Student: The site I'm looking at on FliS, a flagellar protein from Rhodospirillaceae, poses an awkward chemical problem. Its helices show small greasy residues such as Val23, Val27, Ala30 and Ile60, but charged ones sit among them: Glu26 and Glu63, Lys56 and Arg37. A binder has to cover the grease without setting like charges against each other. Here are the sequences, with residues counted straight along each chain.
Target, FliS: MTNVAKALQAYGVARRAQPPLKVLVEVYDAVLTQVARAKVARVENRREDEFKCLSKATNILTEMDANLNRRDPDALAMTETLSRYYQTVIVQAHTAFRTKGDAGLDRYSSVHRQVLVMRDAWANLAGEPPLTAQEPHQEAVAG
Starting antibody, VH and VL: VH: EVQLQESGPSLVKPSQTLSLTCSVTGVSITSGFWNWIRKFPGNKFEYMGYISYDGDTDYNPSLKSRISFTRDTSKNQFYLKLNSVTTEDTATYYCAIGTLDIWGAGTTVTVSS VL: DVVMTQSPVSLPVSLGDQASISCRSSQSLVFMEEFIYLHWFLQKPGQSPKLLIYKASNRFSGVPDRFSGSGSGTDFTFKISRVEAEDLGVYFCFQDLHYPQTFGGGTKLEIK

Predicted structure:
Amino acid sequence: MTNVAKALQAYGVARRAQPPLKVLVEVYDAVLTQVARAKVARVENRREDEFKCLSKATNILTEMDANLNRRDPDALAMTETLSRYYQTVIVQAHTAFRTKGDAGLDRYSSVHRQVLVMRDAWANLAGEPPLTAQEPHQEAVAG
Amino acid sequence: EVQLQESGPSLVKPSQTLSLTCSVTGVSITSGFWNWIRKFPGNKFEYMGYISYDGDTDYNPSLKSRISFTRDTSKNQFYLKLNSVTTEDTATYYCAIGTLDIWGAGTTVTVSS
Amino acid sequence: DVVMTQSPVSLPVSLGDQASISCRSSQSLVFMEEFIYLHWFLQKPGQSPKLLIYKASNRFSGVPDRFSGSGSGTDFTFKISRVEAEDLGVYFCFQDLHYPQTFGGGTKLEIK
């Protein structure tokens, strides 16, 4: 089982309430949408809307980090890996907001791609198709 | 199984406040995003906005001055209030989860004096 | 707001025919040259809308493979390879990239 797969299992166990996997995928889809809208708002010079969309995205990611089960010793290493991932994405989103010009737009695109990896991993567990055009390749063992 | 059901008055007079309830079963409203959409006569849909898992709201700018969403997590319900209605607010009102993949049955509201 | 224009408004077909519905947006719905924020719904008579296709070409869970979506930029197409009686109703396109989100005006699929 890859590190990502183990982390996703730990996340599913760690939720205080365990919603249907479809609902969890929808929460990740909301992050993707808010990041995309933040970028569109930036292009259209709508900075208040950009900040609103960014804040909605980072609040979701912050709550997902906060809902990780840090008391289960069997999941601790995976939980810490996921927490670092969420914190990294949150920082990158804030950096995108503060970065001027095309570099800021590129940073929004990078954030969207990183969230998409996690969204598609959850969709796979839920039996739903990925959003990426690429078919998953069989990867080397160990992540 | 996630299910949503709208309820409220079928007739509201102009200038009054329209109040609707969406009752949710199969999942807690403290998880996910909870939307209101309306369909006008003539097959015109309008996305109205959402209330999130933590109570944050987002409204269509065309409605922002008149609309508010609230929730009651103990009843697993979320609510729409639309102030100062006119006959142009006559529509079928729907609630939906997430990216609109599951909808309630809809409730028809007529605004007429 | 982004205007979503569907054609035709009404599409009469015989059972077993292919059906094709067009949706055109007033702005591009493509994010990062790859991700398309265009979705298709069906509302059957007396029922609520049901999601069929999301992100232009992905069938939602439980949707038969006779339904498909394609397109990019501002021009999108929804197709049914072989129309069945249960497919009758009004089809809507919907975009959620641009704020506020907007729907197309609908295409009624009906029997000749």

Tutor: Keep one caution in mind: the complexes are predicted models, and every binding effect is judged from those models, not measured. In the starting model, VH covers the Val27 and Ile60 side, while VL sits around Ala36, His112 and Leu116. Each swap is tried on the best design so far, which we'll call the baseline.

Student: The first design pairs VH S31I with VL F35Y. Ser31 touches the target's Pro19, and Phe35 lies against His112 and Leu116. Does S31I/F35Y make the predicted association less stable?

Tutor: No, the association is predicted to become more stable, so both swaps join the baseline. Ile31 still meets Pro19, and Tyr35 still meets His112 and Leu116. Isoleucine offers more greasy surface than serine, which may help, but the two swaps came together and neither can take the credit.

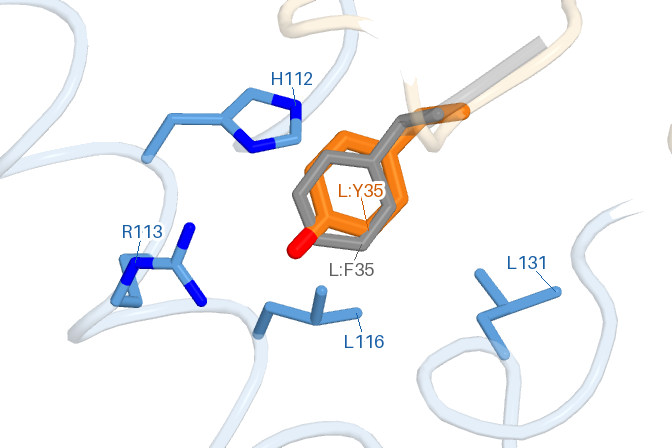
VL F35Y, old side chain gray and new one orange, with the target's His112, Arg113, Leu116 and Leu131 in blue. Only one of the repeated predictions is pictured each time, with dashes for its possible hydrogen bonds; a bond that most other predictions lack is treated as absent in the text.

Student: Next is VH I97H. Ile97 rests on the target's Val23. Could this swap cost the binder some of its predicted grip?

Tutor: No, the predicted grip stays about as before, and the baseline keeps Ile97. His97 gives up Val23 and hydrogen-bonds to Glu26 instead. Probably a polar contact gained roughly pays for a greasy one lost.

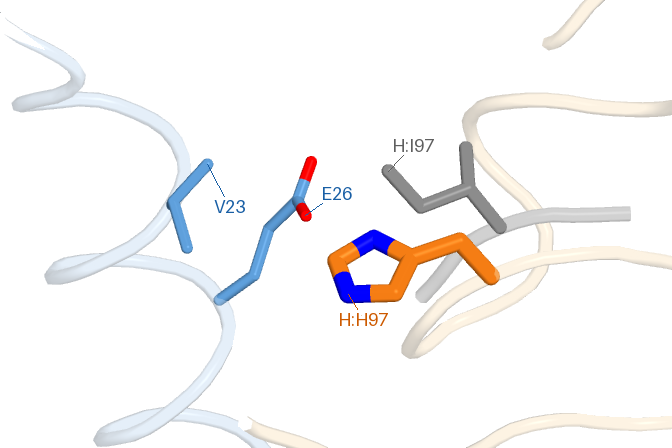
VH I97H beside the target's Val23 and Glu26.

Student: Now VH T99P with VL Q101Y. Thr99 only grazes Glu26, while Gln101 lies against Arg37. Does the T99P/Q101Y variant hold on to the target more tightly in the models?

Tutor: Seemingly not; its predicted grip loosens severely, and the baseline stands. The model no longer places the binder reliably, so there are no new contacts to interpret. Proline stiffens a loop, which could be to blame, but nothing here separates it from the tyrosine.

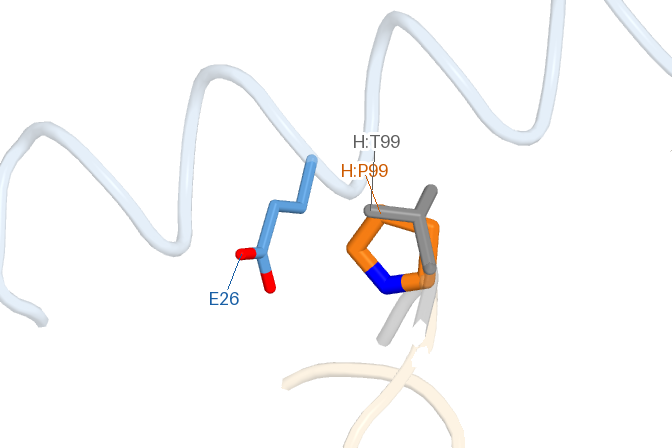
VH T99P laid onto the earlier design's pose, near the target's Glu26.

Student: What about VH Y53F? Tyr53 lies against Ile60 and Glu63, and its side chain hydrogen-bonds to the backbone of Asn59. Does Y53F bring about stronger predicted binding than that of the baseline?

Tutor: Yes, stronger binding is predicted, and Phe53 is carried forward. It keeps Ile60 and Glu63 but loses the hydrogen bond. The likely reason is that burying the polar hydroxyl cost more than its bond gave back.

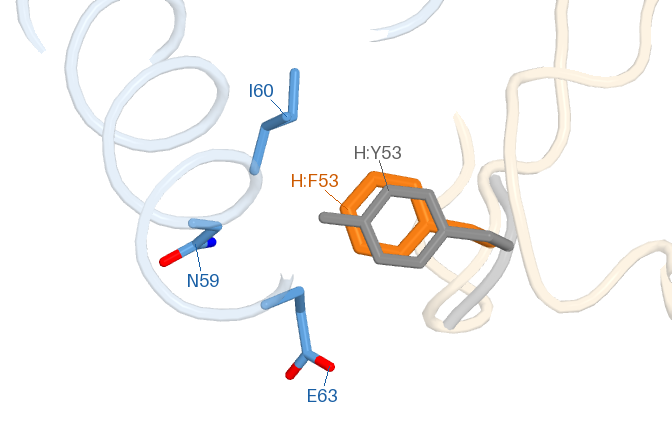
VH Y53F with the target's Asn59, Ile60 and Glu63.

Student: VH Gly32 has only a glancing contact with the target's Val27. If we make G32R, do we lose predicted affinity?

Tutor: Yes, predicted affinity falls dramatically, so Gly32 stays. The model finds no dependable placement for this design. Arginine is long and charged where glycine had no side chain at all, so crowding beside a greasy patch is a reasonable suspicion.

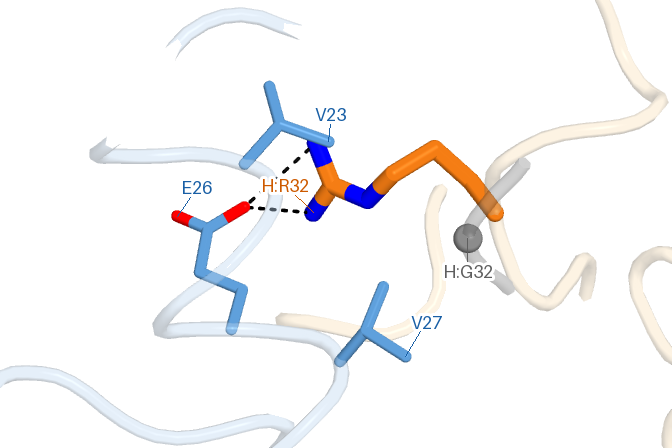
VH G32R near the target's Val23, Glu26 and Val27.

Student: Then VH S52F. Ser52 has no lasting contact with the target. I would like to ask, if you don't mind, whether S52F is bad news for the binder's predicted binding.

Tutor: Yes, it's very bad news in the prediction, and Ser52 is kept. Again the binder has no trustworthy placement. The old contacts don't explain this, since there were none to lose; phenylalanine's bulk may simply not fit there.

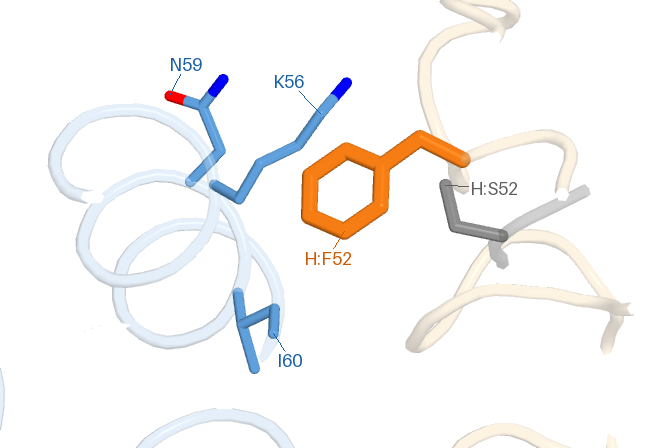
VH S52F near the target's Lys56, Asn59 and Ile60.

Student: Three VL swaps come next: N58H, F60Y and D96N. Asn58 brushes Pro130 and Leu131, Phe60 brushes Lys22, and Asp96 hydrogen-bonds to Arg37 through its backbone. Does N58H/F60Y/D96N make the predicted association less stable?

Tutor: No, it is predicted to become more stable, and all three swaps are carried forward. His58 now rests squarely on Leu131, Tyr60 still just brushes Lys22, and Asn96 keeps the backbone bond. Elsewhere, VL Met32 loses His112. The firmer contact at Leu131 may contribute, but the three swaps were never separated.

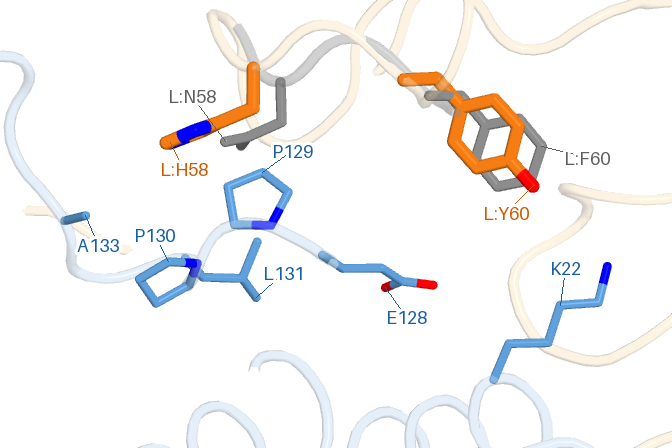
VL N58H and F60Y, with the target's Lys22, Glu128, Pro129, Pro130, Leu131 and Ala133.

Student: Back to VH, with D54Y. Asp54 grazes Asn59, and in the starting model it sat close to Glu63, negative beside negative. Could D54Y cost the binder some of its predicted grip?

Tutor: No, the predicted grip tightens, and Tyr54 joins the baseline. It lies across Asn59, Ile60 and Glu63. VH Phe53 also reaches the target's Val27, and VL Met32 regains His112. Removing a negative charge near Glu63 and adding an aromatic ring probably both suit this spot.

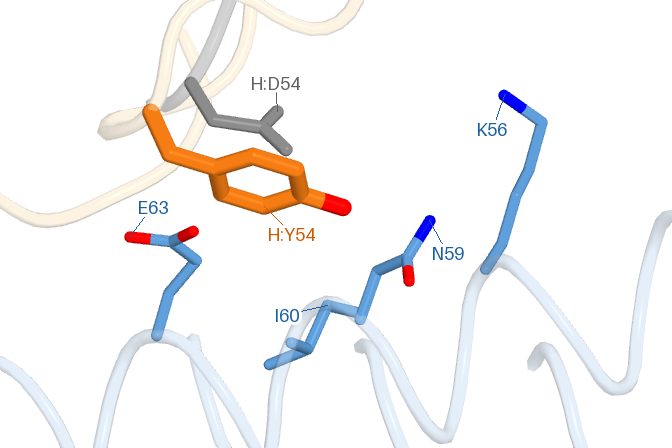
VH D54Y with the target's Lys56, Asn59, Ile60 and Glu63.

Student: Now VL E34D with Y60S. Glu34 skims Leu116 and Gln134, while Tyr60, in the current model, hydrogen-bonds to Lys22 and lies against it. Does the E34D/Y60S variant hold on more tightly in the prediction?

Tutor: Seemingly not; its predicted grip stays similar, and the baseline is unchanged. Neither Asp34 nor Ser60 keeps a steady contact. That hints that the Lys22 contact counts for little, though the whole pose shifts, which blurs the comparison.

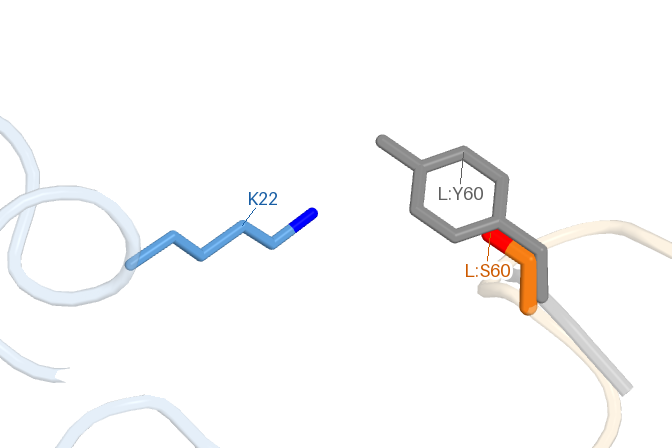
VL Y60S beside the target's Lys22.

Student: Another triple: VH F33S and Y54D with VL Y35F. Phe33 fills in against the target's Val27, Ala30 and Ile60; Tyr54 covers Asn59, Ile60 and Glu63; Tyr35 meets His112, Leu116 and Leu131. Does F33S/Y54D/Y35F bring about stronger predicted binding than the baseline?

Tutor: No, predicted binding weakens drastically, and none of the three is kept. The model has no reliable placement to read. Two aromatic side chains on VH give way to small or charged ones over a greasy patch, a plausible cause, but the swaps can't be told apart.

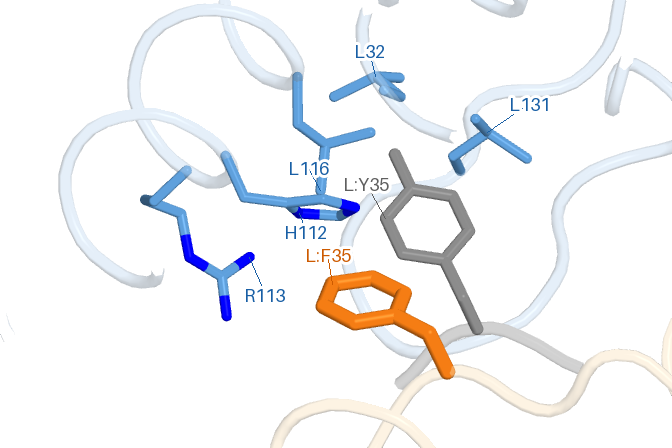
VL Y35F with the target's Leu32, His112, Arg113, Leu116 and Leu131.

Student: VL His98 just grazes Val40. If we make H98S, do we lose predicted affinity?

Tutor: No, predicted affinity is kept at about the same level, and the baseline retains His98. Ser98 has no steady contact, while nearby VL Glu34 settles on Leu116 and Tyr35 hydrogen-bonds to Asp29. Losing so light a touch probably matters little.

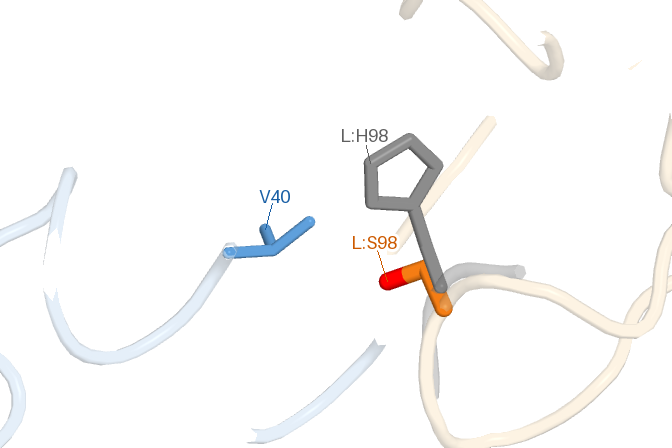
VL H98S near the target's Val40.

Student: VH F53Y puts the tyrosine back, now with Tyr54 as its neighbor. Phe53 lies against the target's Val27, Ile60, Glu63 and Met64. Is F53Y bad news for the predicted binding?

Tutor: Yes, it's bad news: binding is predicted to be worse, and Phe53 stays. Tyr53 keeps Val27 and Glu63 but loses Ile60 and Met64. The pose shifts, and VH Ile31 comes away from Leu24; new contacts elsewhere, such as VH Leu100 on Val141, don't make up for it. This fits the earlier inference that a hydroxyl is unwelcome here.

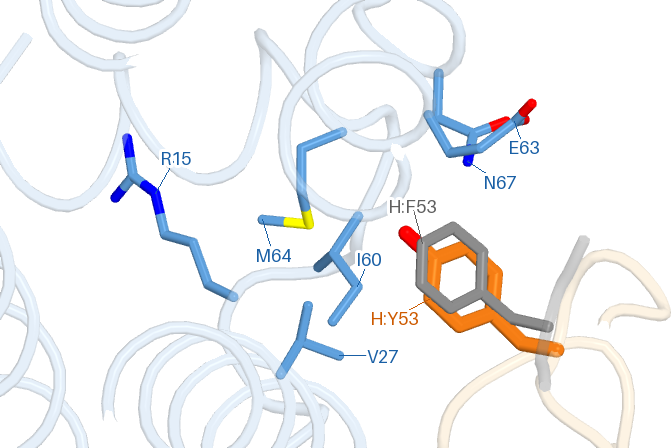
VH F53Y with the target's Arg15, Val27, Ile60, Glu63, Met64 and Asn67.

Student: Does VH Y54I make the predicted association less stable? Tyr54 covers Asn59, Ile60 and Glu63.

Tutor: Yes, it is predicted to become less stable, so Tyr54 stays. Ile54 keeps Asn59 and Glu63 but loses Ile60, and VH Ile31 loses Leu24. Isoleucine is greasy but has no aromatic ring, so it probably covers less of this surface.

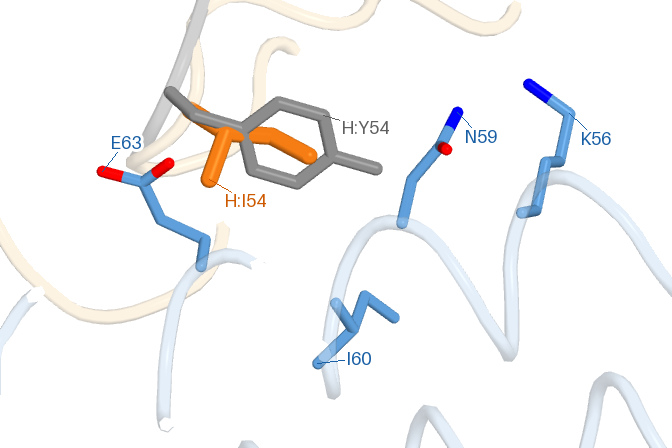
VH Y54I with the target's Lys56, Asn59, Ile60 and Glu63.

Student: And VH Y54F, which keeps the ring but drops the hydroxyl? Could it cost the binder some predicted grip?

Tutor: No, the predicted grip stays about as before, and the baseline keeps Tyr54. Phe54 meets the same Asn59, Ile60 and Glu63, although the pose shifts somewhat. The ring seems to do the work, with the hydroxyl adding little.

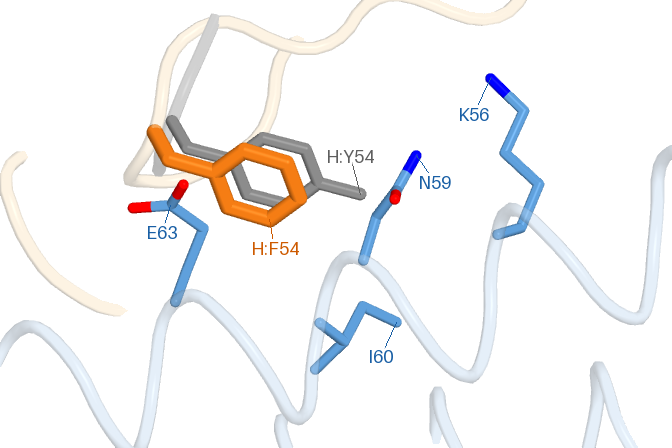
VH Y54F with the target's Lys56, Asn59, Ile60 and Glu63.

Student: VL Glu33 skims Glu135. Does the E33D variant hold on more tightly in the prediction?

Tutor: Seemingly not; its predicted grip is similar, and Glu33 remains. Asp33 makes no steady contact. The charge is unchanged and there was little contact to lose, so a small effect makes sense.

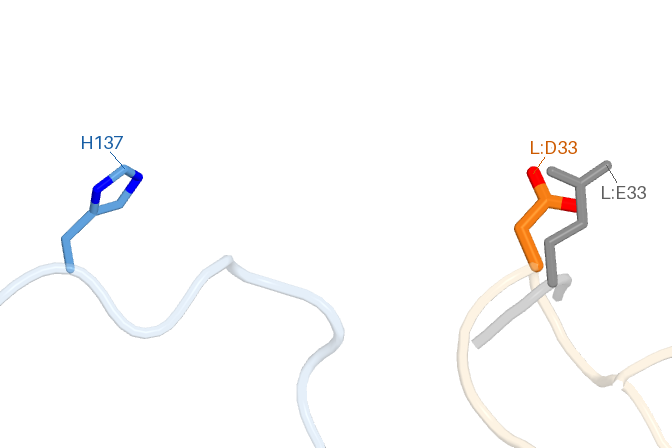
VL E33D near the target's His137.

Student: Does VL E34Q bring about stronger predicted binding than the baseline? Glu34 skims Leu116 and Gln134.

Tutor: No; predicted binding matches the baseline, which keeps Glu34. Gln34 still skims Gln134, while VL His58 loses Leu131. The negative charge at 34 apparently contributes little.

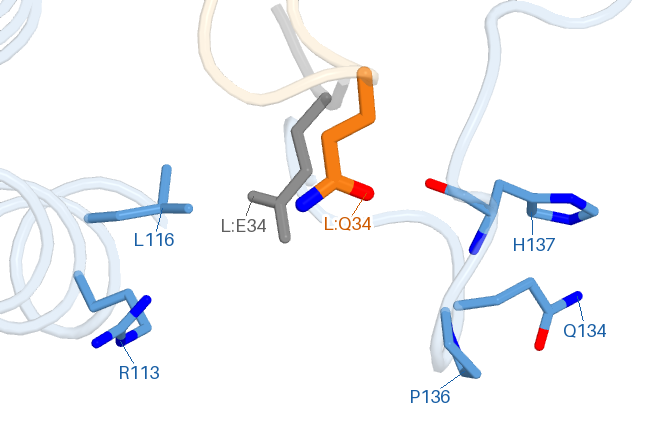
VL E34Q with the target's Arg113, Leu116, Gln134, Pro136 and His137.

Student: VL Leu97 sits on Ala36 and hydrogen-bonds to Arg37 through its backbone. If we make L97Y, do we lose predicted affinity?

Tutor: No, it is kept at about the same level, and Leu97 stays. Tyr97 retains the backbone bond and lies against Arg37 instead of Ala36. Around it, Tyr35 trades Leu116 for a hydrogen bond to Asp29, and His58 leaves Leu131. Gains and losses seem to cancel.

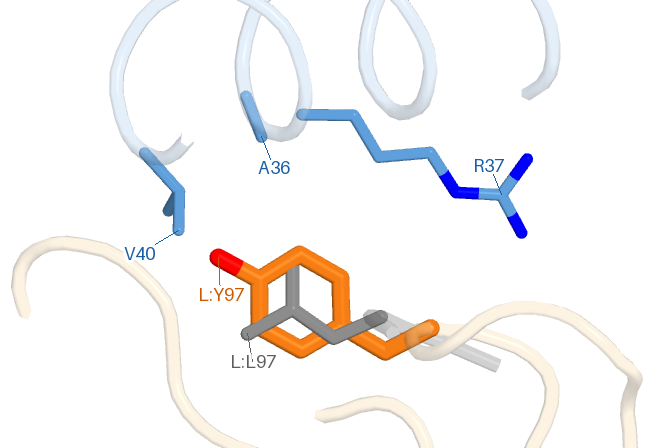
VL L97Y with the target's Ala36, Arg37 and Val40.

Student: So which design comes out on top?

Tutor: The baseline as it has stood since D54Y. It carries S31I, Y53F and D54Y in VH, and F35Y, N58H, F60Y and D96N in VL. It is predicted to bind far better than the start.
Final antibody, VH and VL: VH: EVQLQESGPSLVKPSQTLSLTCSVTGVSITIGFWNWIRKFPGNKFEYMGYISFYGDTDYNPSLKSRISFTRDTSKNQFYLKLNSVTTEDTATYYCAIGTLDIWGAGTTVTVSS VL: DVVMTQSPVSLPVSLGDQASISCRSSQSLVFMEEYIYLHWFLQKPGQSPKLLIYKASHRYSGVPDRFSGSGSGTDFTFKISRVEAEDLGVYFCFQNLHYPQTFGGGTKLEIK

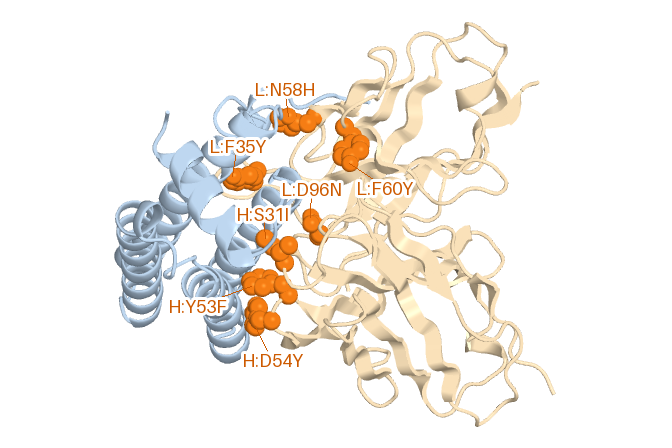
The whole final complex, target pale blue and binder pale orange, with side chains that differ from the start as orange spheres.

Student: What does this target want from a binder, then?

Tutor: The predictions favor aromatic cover from VH over the target's Val27, Ile60 and Glu63. Position 53 wants phenylalanine; tyrosine looked worse both times they were compared. Position 54 wants a ring, tyrosine or phenylalanine, rather than isoleucine or aspartate. Phe33 fills the same patch, but it was replaced only within a failing triple, so its own share is unproven.

On VL, Phe31, Met32 and Tyr35 line the Ala36, His112 and Leu116 side. Tyr35 and His58 arrived in favorable groups, so their separate worth is open. VH Asp56 pairs its charge with Lys56, sensible chemistry that no swap tested.

Other places are forgiving: VH 97 takes isoleucine or histidine, and VL 33, 34, 97 and 98 tolerated the single swaps tried. What the predictions advise against is arginine at VH 32, phenylalanine at VH 52, and negative charge near Glu63. Be wary, too, of combining T99P with Q101Y, though which one does the harm is unknown.